# Replacements in a minibinder against an Actinomycetes amino acid transporter

Target, an amino acid transporter from Actinomycetes: MLQALRDHQVDWVLSGSLVMAIYGADVTPNDLDVVPSPDPPNLRRLAGLLKDLEAIPAHDPTWKTGLSPQQCRDWSPEPPTLEHFDHLFVTRLGMLDVPPSLTGTYAELRSGAVLLELADVPVWVCAPEEVLRRIPVPPRAKDLERADTYAAVRERLRVDRHPHGASRWESNENSSSSWPDQAR

Starting minibinder: MKDVRIRENGKPRILIRVEEKDGKYRVELYSAHENENGEIEYKKSKALDDQAAAIARILLGSR

Folding the sequences together gives this model.
């Protein structure tokens, strides 16, 4: 997925629970949460990616405003607009959420984003505070399950960012002082 | 065995290690932090194998 986004030159920011997991939350993300630049040339590049990945919107019978199964099968990436792309996609390379619900705009998230190398791919990763500030009130069931681990990340970020937060990852217990030596 | 790495400014932050043993996949997550001497130390996370596997799958884009 990440390499495919890079090969198509899609301009995007990573958001969602994967950001929180990267920052040490005990959460199991299910999909790649992509917030694309709304720039029309970028949305055309994203359309090309979605076509190559054979992306279709996921269907869930519990979704009040979702597409029918037939509409999902017949979906195409035209017109290349944010509104038209606003789906959770099933793709050849896994699940892709564009943009995830409860997210900010590209401009909001790109501000304060950090460039990380994720599996050798450079990715702009939004600040975890942007994920935290967008948790709904009242919280969803999954937000309640995550509340303690997200609160722990919030507190670590508050401490680490003053004066500098170079060490994001907590050391909990027994650790080795080097990479594990198993098979290279 | 496969390694999935997350780095910031060339410094390691996360290693996910995928090992096949006895027909099962074992996935381990390690965090990296800087000690008082400025050296990078790796610590095995208490993250569940399911969490580490999910992160590796998303980052690699495999089904």
């Amino acid at each position: 997925m990440l390499q495919a986004l890079r090969d198509h030159q899609v301009d995007w920011v990573l958001s969602g629970s994967l950001v929180m997991a990267i920052y040490g939350a005990d959460v199991t993300p299910n999909d790649l949460d992509v917030v694309p630049s709304p720039d029309p040339p970028n949305l055309r590049r994203l359309a090309g990616l979605l076509k190559d990945l054979e992306a279709i919107p996921a269907h869930d019978p519990t979704w009040k405003t979702g597409l029918s199964p037939q509409q999902c099968r017949d979906w195409s990436p035209e017109p290349p607009t944010l509104e038209h792309f606003d789906h959770l996609f099933v793709t050849r390379l896994g699940m892709l959420d564009v943009p995830p619900s409860l997210t900010g705009t590209y401009a909001e998230l790109r501000s304060g984003a950090v460039l990380l190398e994720l599996a050798d791919v450079p990715v702009w990763v939004c600040a975890p505070e942007e994920v935290l500030r967008r948790i709904p009130v009242p919280p969803r069931a999954k937000d309640l399950e995550r509340a303690d681990t997200y609160a722990a990340v919030r507190e670590r970020l508050r401490v680490d960012r003053h004066p500098h937060g170079a060490s994001r990852w907590e050391s909990n217990e027994n650790s080795s002082s080097s990479w594990p030596d198993q098979a290279r | 065995m496969k390694d999935v790495r997350i780095r910031e400014n060339g410094k390691p932050r996360i290693l996910i290690r995928v090992e096949e043993k006895d027909g099962k996949y074992r996935v381990e997550l390690y965090s990296a932090h800087e000690n008082e001497n400025g050296e990078i130390e790796y610590k095995k996370s208490k993250a569940l194998d399911d969490q580490a596997a999910a992160i590796a799958r998303i980052l690699l884009g495999s089904r």

All structures and binding effects were predicted rather than measured, and experiments might show otherwise.

## Variant 1

The binder replacements M1->T and A54->L were predicted to impair binding. Loop residue M1 had no lasting target contact, while helix residue A54 grazed target T28 and P29. Leucine may have crowded that loop, but the variant could not be placed reliably.

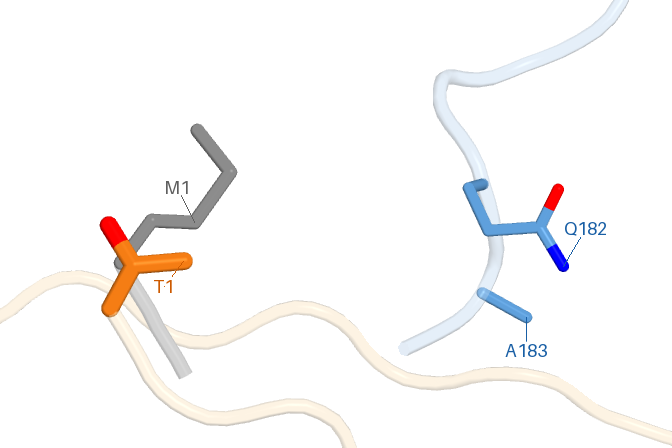
M1->T near target Q182 and A183, with the old side chain gray, the new one orange and target residues blue. These views use one predicted model apiece and draw its polar contacts as dashes; some don't hold up in repeat predictions, and the text doesn't count them.

## Variant 2

With R5->F, R7->K, A47->Q and I58->L, the starting design became a better predicted binder and the current lead. Binder Q47 gained a hydrogen bond to the backbone of target A25, beyond what alanine's methyl group could offer. Helix residue L58 kept target P29 and D31 but traded N30 and L32 for the hydrophobic L18.

On the first strand, F5 and K7 preserved backbone hydrogen bonds to target A119 and E117, although the salt bridges of R7 disappeared. No single replacement could be credited.

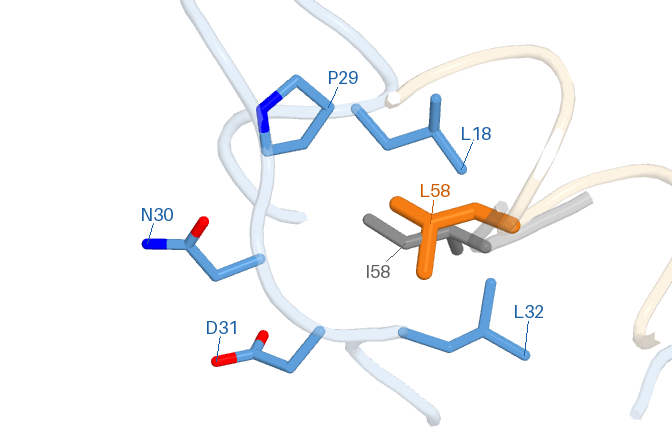
I58->L with target L18, P29, N30, D31 and L32.

## Variant 3

The predicted effect of K43->R and K46->Q was negative. Binder position 43 still only brushed target E173, while loop residue 46 left N172 and E173 to hydrogen-bond with N174. Elsewhere, binder I6 and I14 lost hydrophobic contact with target I22, and E8 lost a salt bridge to target R168. These losses may have outweighed the new bond.

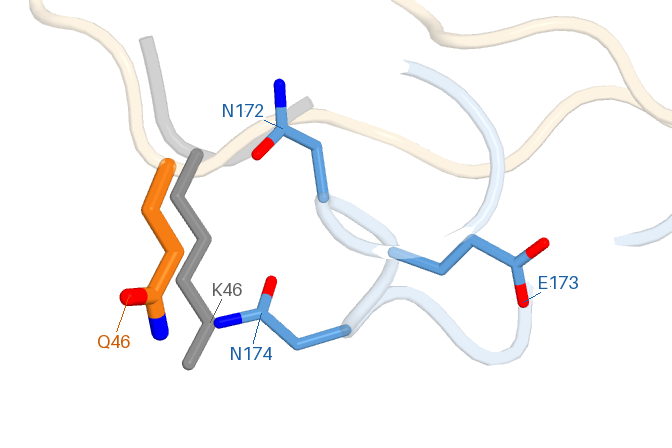
K46->Q with target N172, E173 and N174.

## Variant 4

K44->E with L58->D made predicted binding far weaker. Binder K44 had been peripheral, whereas L58 had rested against target L18, P29 and D31. No dependable complex emerged, but a carboxylate would plausibly suit neither the two nonpolar residues nor the aspartate.

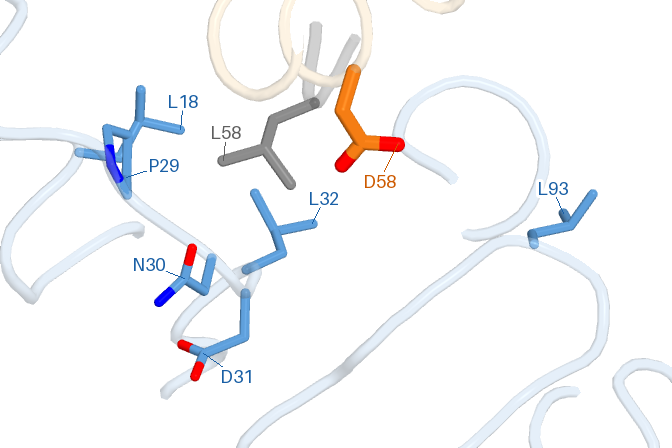
L58->D, overlaid on the earlier pose, with target L18, P29, D31 and their neighbors.

## Variant 5

The combination R17->F, K43->Q, Q47->Y and D49->F ranked lower than the current lead. Of these binder residues, only Q47 had made a substantial contact, its hydrogen bond to target A25. A rigid tyrosine might not reproduce that bond, although the uncertain placement left the cause open.

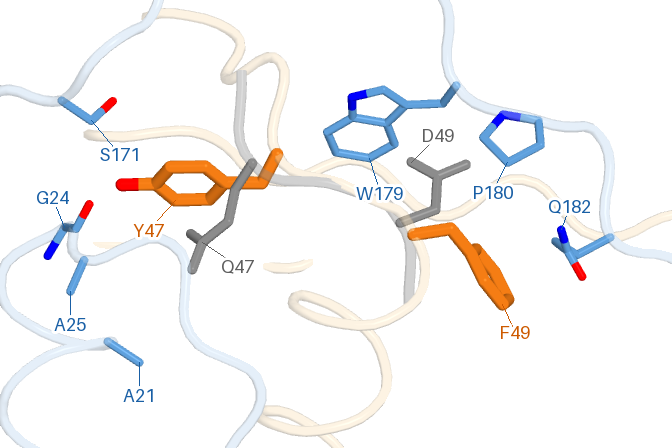
Q47->Y and D49->F with target residues including A21, G24, A25 and W179.

## Variant 6

Together, K43->R, K46->R and A54->L gave a far poorer predicted binder. Its position on the target was unresolved. Both arginines preserved charge, though the larger group at 46 may have fitted poorly beside target N172 and E173. Crowding at binder position 54 was again possible, as in variant 1.

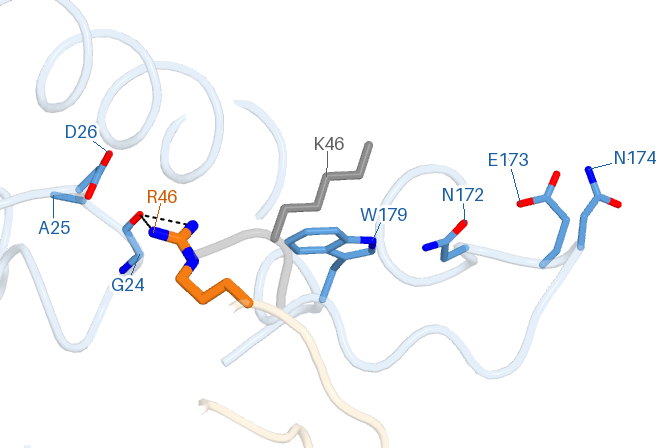
K46->R with target residues including D26, N172, E173 and N174.

## Variant 7

F5->E, S45->V, A54->E and L58->F were predicted to impair binding severely, and no reliable arrangement was found. Binder F5 had paired with a target strand bearing E117, and A54 lay beside a target loop bearing D26 and D31, so the glutamates may have been repelled. Phenylalanine may also have been too bulky for the site of L58.

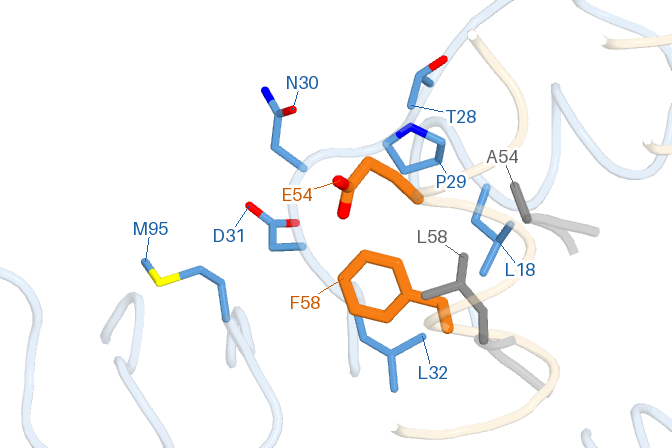
L58->F and A54->E with target residues including L18, T28, P29 and D31.

## Variant 8

The variant carrying K7->P and E28->D ranked far lower. Binder E28 had no persistent target contact, but K7 had paired backbone to backbone with target E117. Proline lacks an amide hydrogen and distorts strands, so disrupted pairing was the likely cause, though the model was too uncertain to show it.

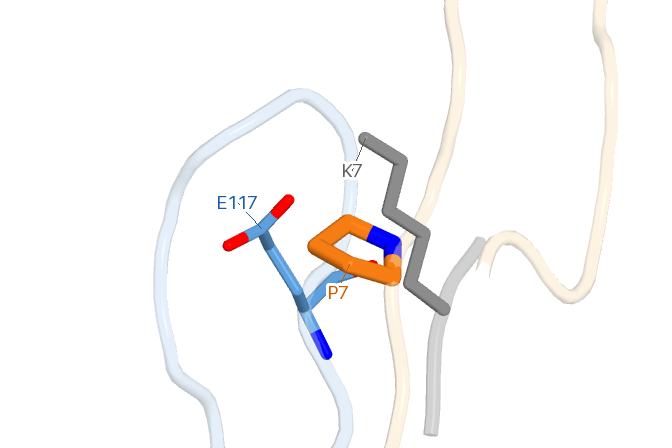
K7->P, overlaid on the earlier pose, with target E117.

## Variant 9

Predicted binding was stronger after L48->S, D50->E and A54->S, and all three were carried forward. Binder positions 48 and 50 still only skimmed target D26 and T28, respectively. S54, however, settled against target T28 and hydrogen-bonded to the backbone of P29. A small hydroxyl group plausibly suited this close approach, adding a polar bond with little bulk, although its effect was not isolated.

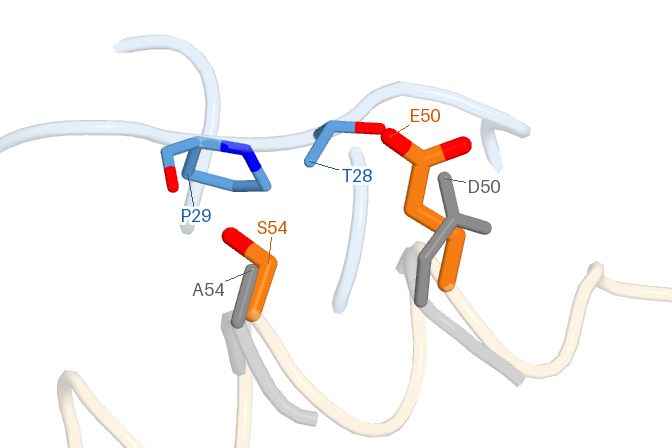
A54->S and D50->E with target T28 and P29.

## Variant 10

L29->N, Y42->P, L58->H and R63->L had a strongly negative predicted effect, with no trustworthy placement. Among these binder residues only L58 had consistently touched the target, and polar histidine may have matched target L18 and P29 poorly. The replacements at 29 and 42 could also have destabilized the binder's own strands.

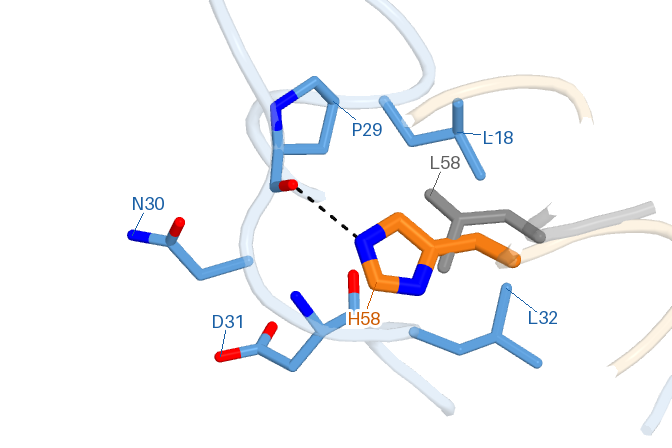
L58->H with target L18, P29, N30, D31 and L32.

## Variant 11

S31->D and I55->M were predicted to improve binding, and this variant became the current lead. The binder shifted, and its previously unengaged strand position 31 formed hydrogen bonds with target H164 and the backbone of G165. On the helix, the longer, flexible M55 kept target L18 and A21 and also reached I22, extending the hydrophobic contact. Binder E8 and R13 additionally met target H162. Either replacement could have produced the gain.

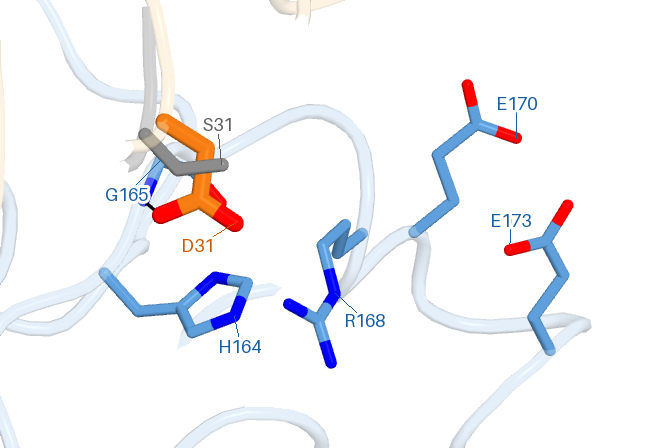
Binder S31->D with target H164, G165, R168, E170 and E173.

## Variant 12

The pair F5->N and S45->G yielded a poorer predicted binder. Binder N5 retained the backbone bond to target A119, but G45 lost the serine's hydrogen bond to the backbone of target S167. The binder moved, and E8 and R13 parted from target H162. The missing hydroxyl and a looser loop may have contributed, as may asparagine's low preference for strands.

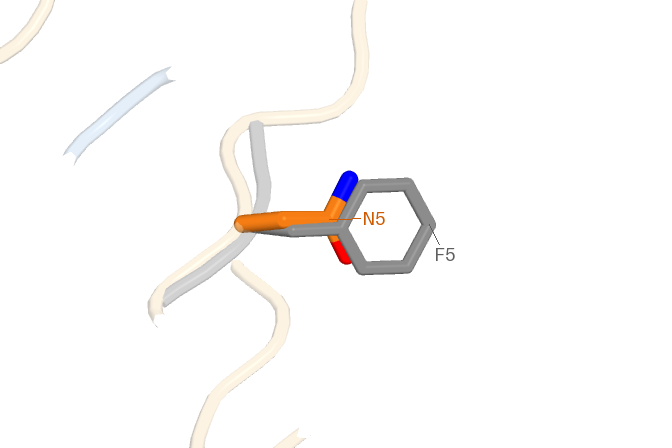
F5->N, with no target residue close enough to be drawn.

## Variant 13

With E8->Y and Q51->A, the design ranked higher and became the current lead. Binder Y8 gave up the hydrogen bond to target H162, kept L116 and added V114, W169 and E170. An aromatic ring probably suited this largely nonpolar patch better than a carboxylate.

The binder shifted again, bringing R13 onto target W169 with a hydrogen bond to its backbone. The predicted gain came even though A51 lost the glutamine's bond to target A25, but the two replacements were not tested separately.

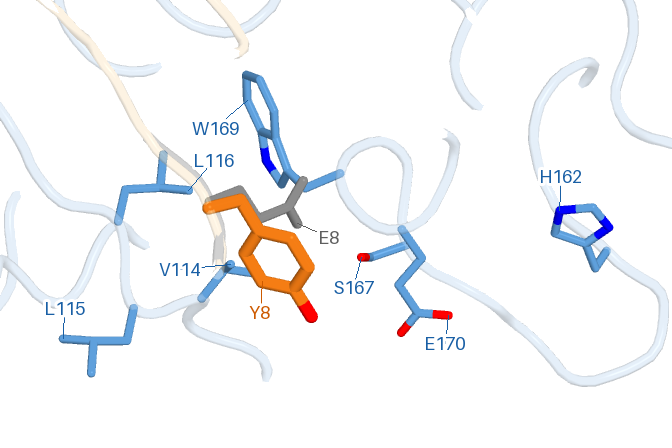
E8->Y with target residues including V114, L116, H162, W169 and E170.

## Variant 14

R13->K and L59->M left predicted binding essentially unchanged and were not kept. Binder K13 reproduced the arginine's contacts with target W169, suggesting that either long, basic side chain served. Helix residue M59 retained target L118 and added L2, without evident benefit.

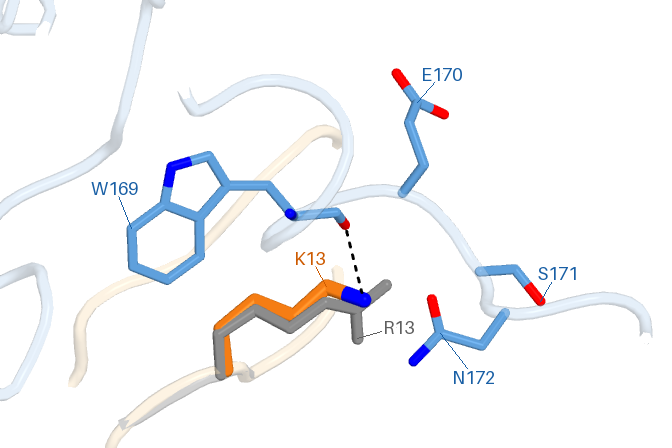
R13->K with target W169, E170, S171 and N172.

## Variant 15

The predicted effect of L59->M with S62->N was neutral, so the current lead stood. Binder M59 again reached target L2, while loop residue N62 only grazed target L93. Leucine may already have supplied the useful hydrophobic contact at 59.

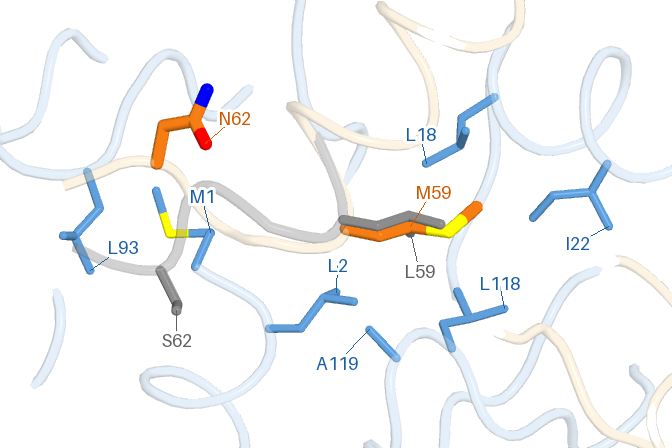
L59->M and S62->N with target residues including L2, L93 and L118.

## Variant 16

Binder replacements D31->I, L59->M and S62->N ranked about level with the current lead and were not adopted. Binder D31 had by then retained only a glancing contact with target R168, so there was probably little to lose. In a shifted pose, I31 met target W179, M59 again met target L2, and N62 hydrogen-bonded to the backbone of target M1. The contacts did not explain why these additions brought no gain.

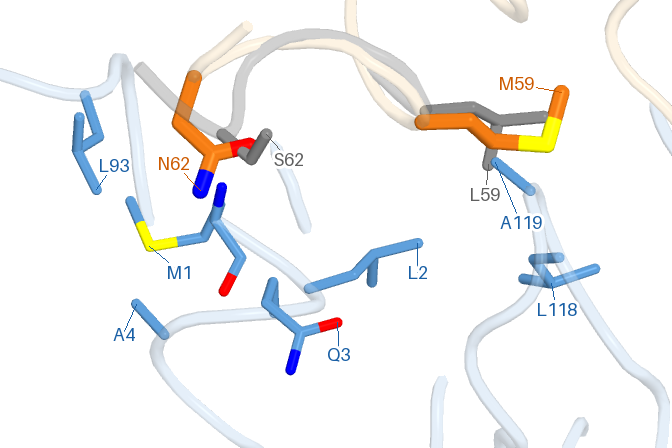
L59->M and S62->N with target residues including M1, L2, L93 and L118.

## The final design and what the predictions favor

Variant 13 was the best overall, ranking far above the starting design with a confidently predicted interface. It carried R5->F, R7->K, E8->Y, S31->D, A47->Q, L48->S, D50->E, Q51->A, A54->S, I55->M and I58->L.

Final sequence: MKDVFIKYNGKPRILIRVEEKDGKYRVELYDAHENENGEIEYKKSKQSDEAAASMARLLLGSR

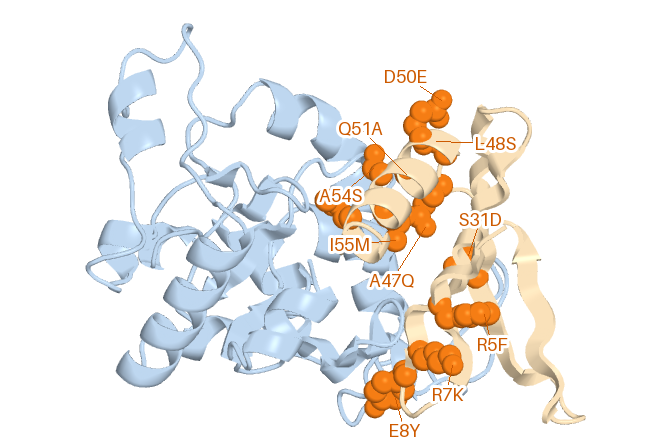
The final complex, with the target pale blue, the binder pale orange and side chains that differ from the start as orange spheres.

Because replacements always came in groups, preferences at individual positions are inferences. The predictions favor a binder strand whose positions 5 and 7 pair with the backbone of target A119 and E117. Around it, they favor aliphatic residues at 6 and 14 against target I22, an aromatic at 8 against target V114, L116 and W169, and arginine or lysine at 13 against W169.

On the binder helix, they favor a small polar residue at 54 beside target T28 and P29, methionine at 55 against target A21 and I22, leucine at 58 against target L18 and P29, and leucine or methionine at 59 against target L118. In the preceding loop, polar Q47 and S48 supply hydrogen bonds to target A21, A25 and D26.

The predictions disfavor proline in the pairing strand, charged or aromatic residues at 58, and larger side chains such as leucine or glutamate at 54. Extra contacts near the binder's C-terminus brought no predicted advantage.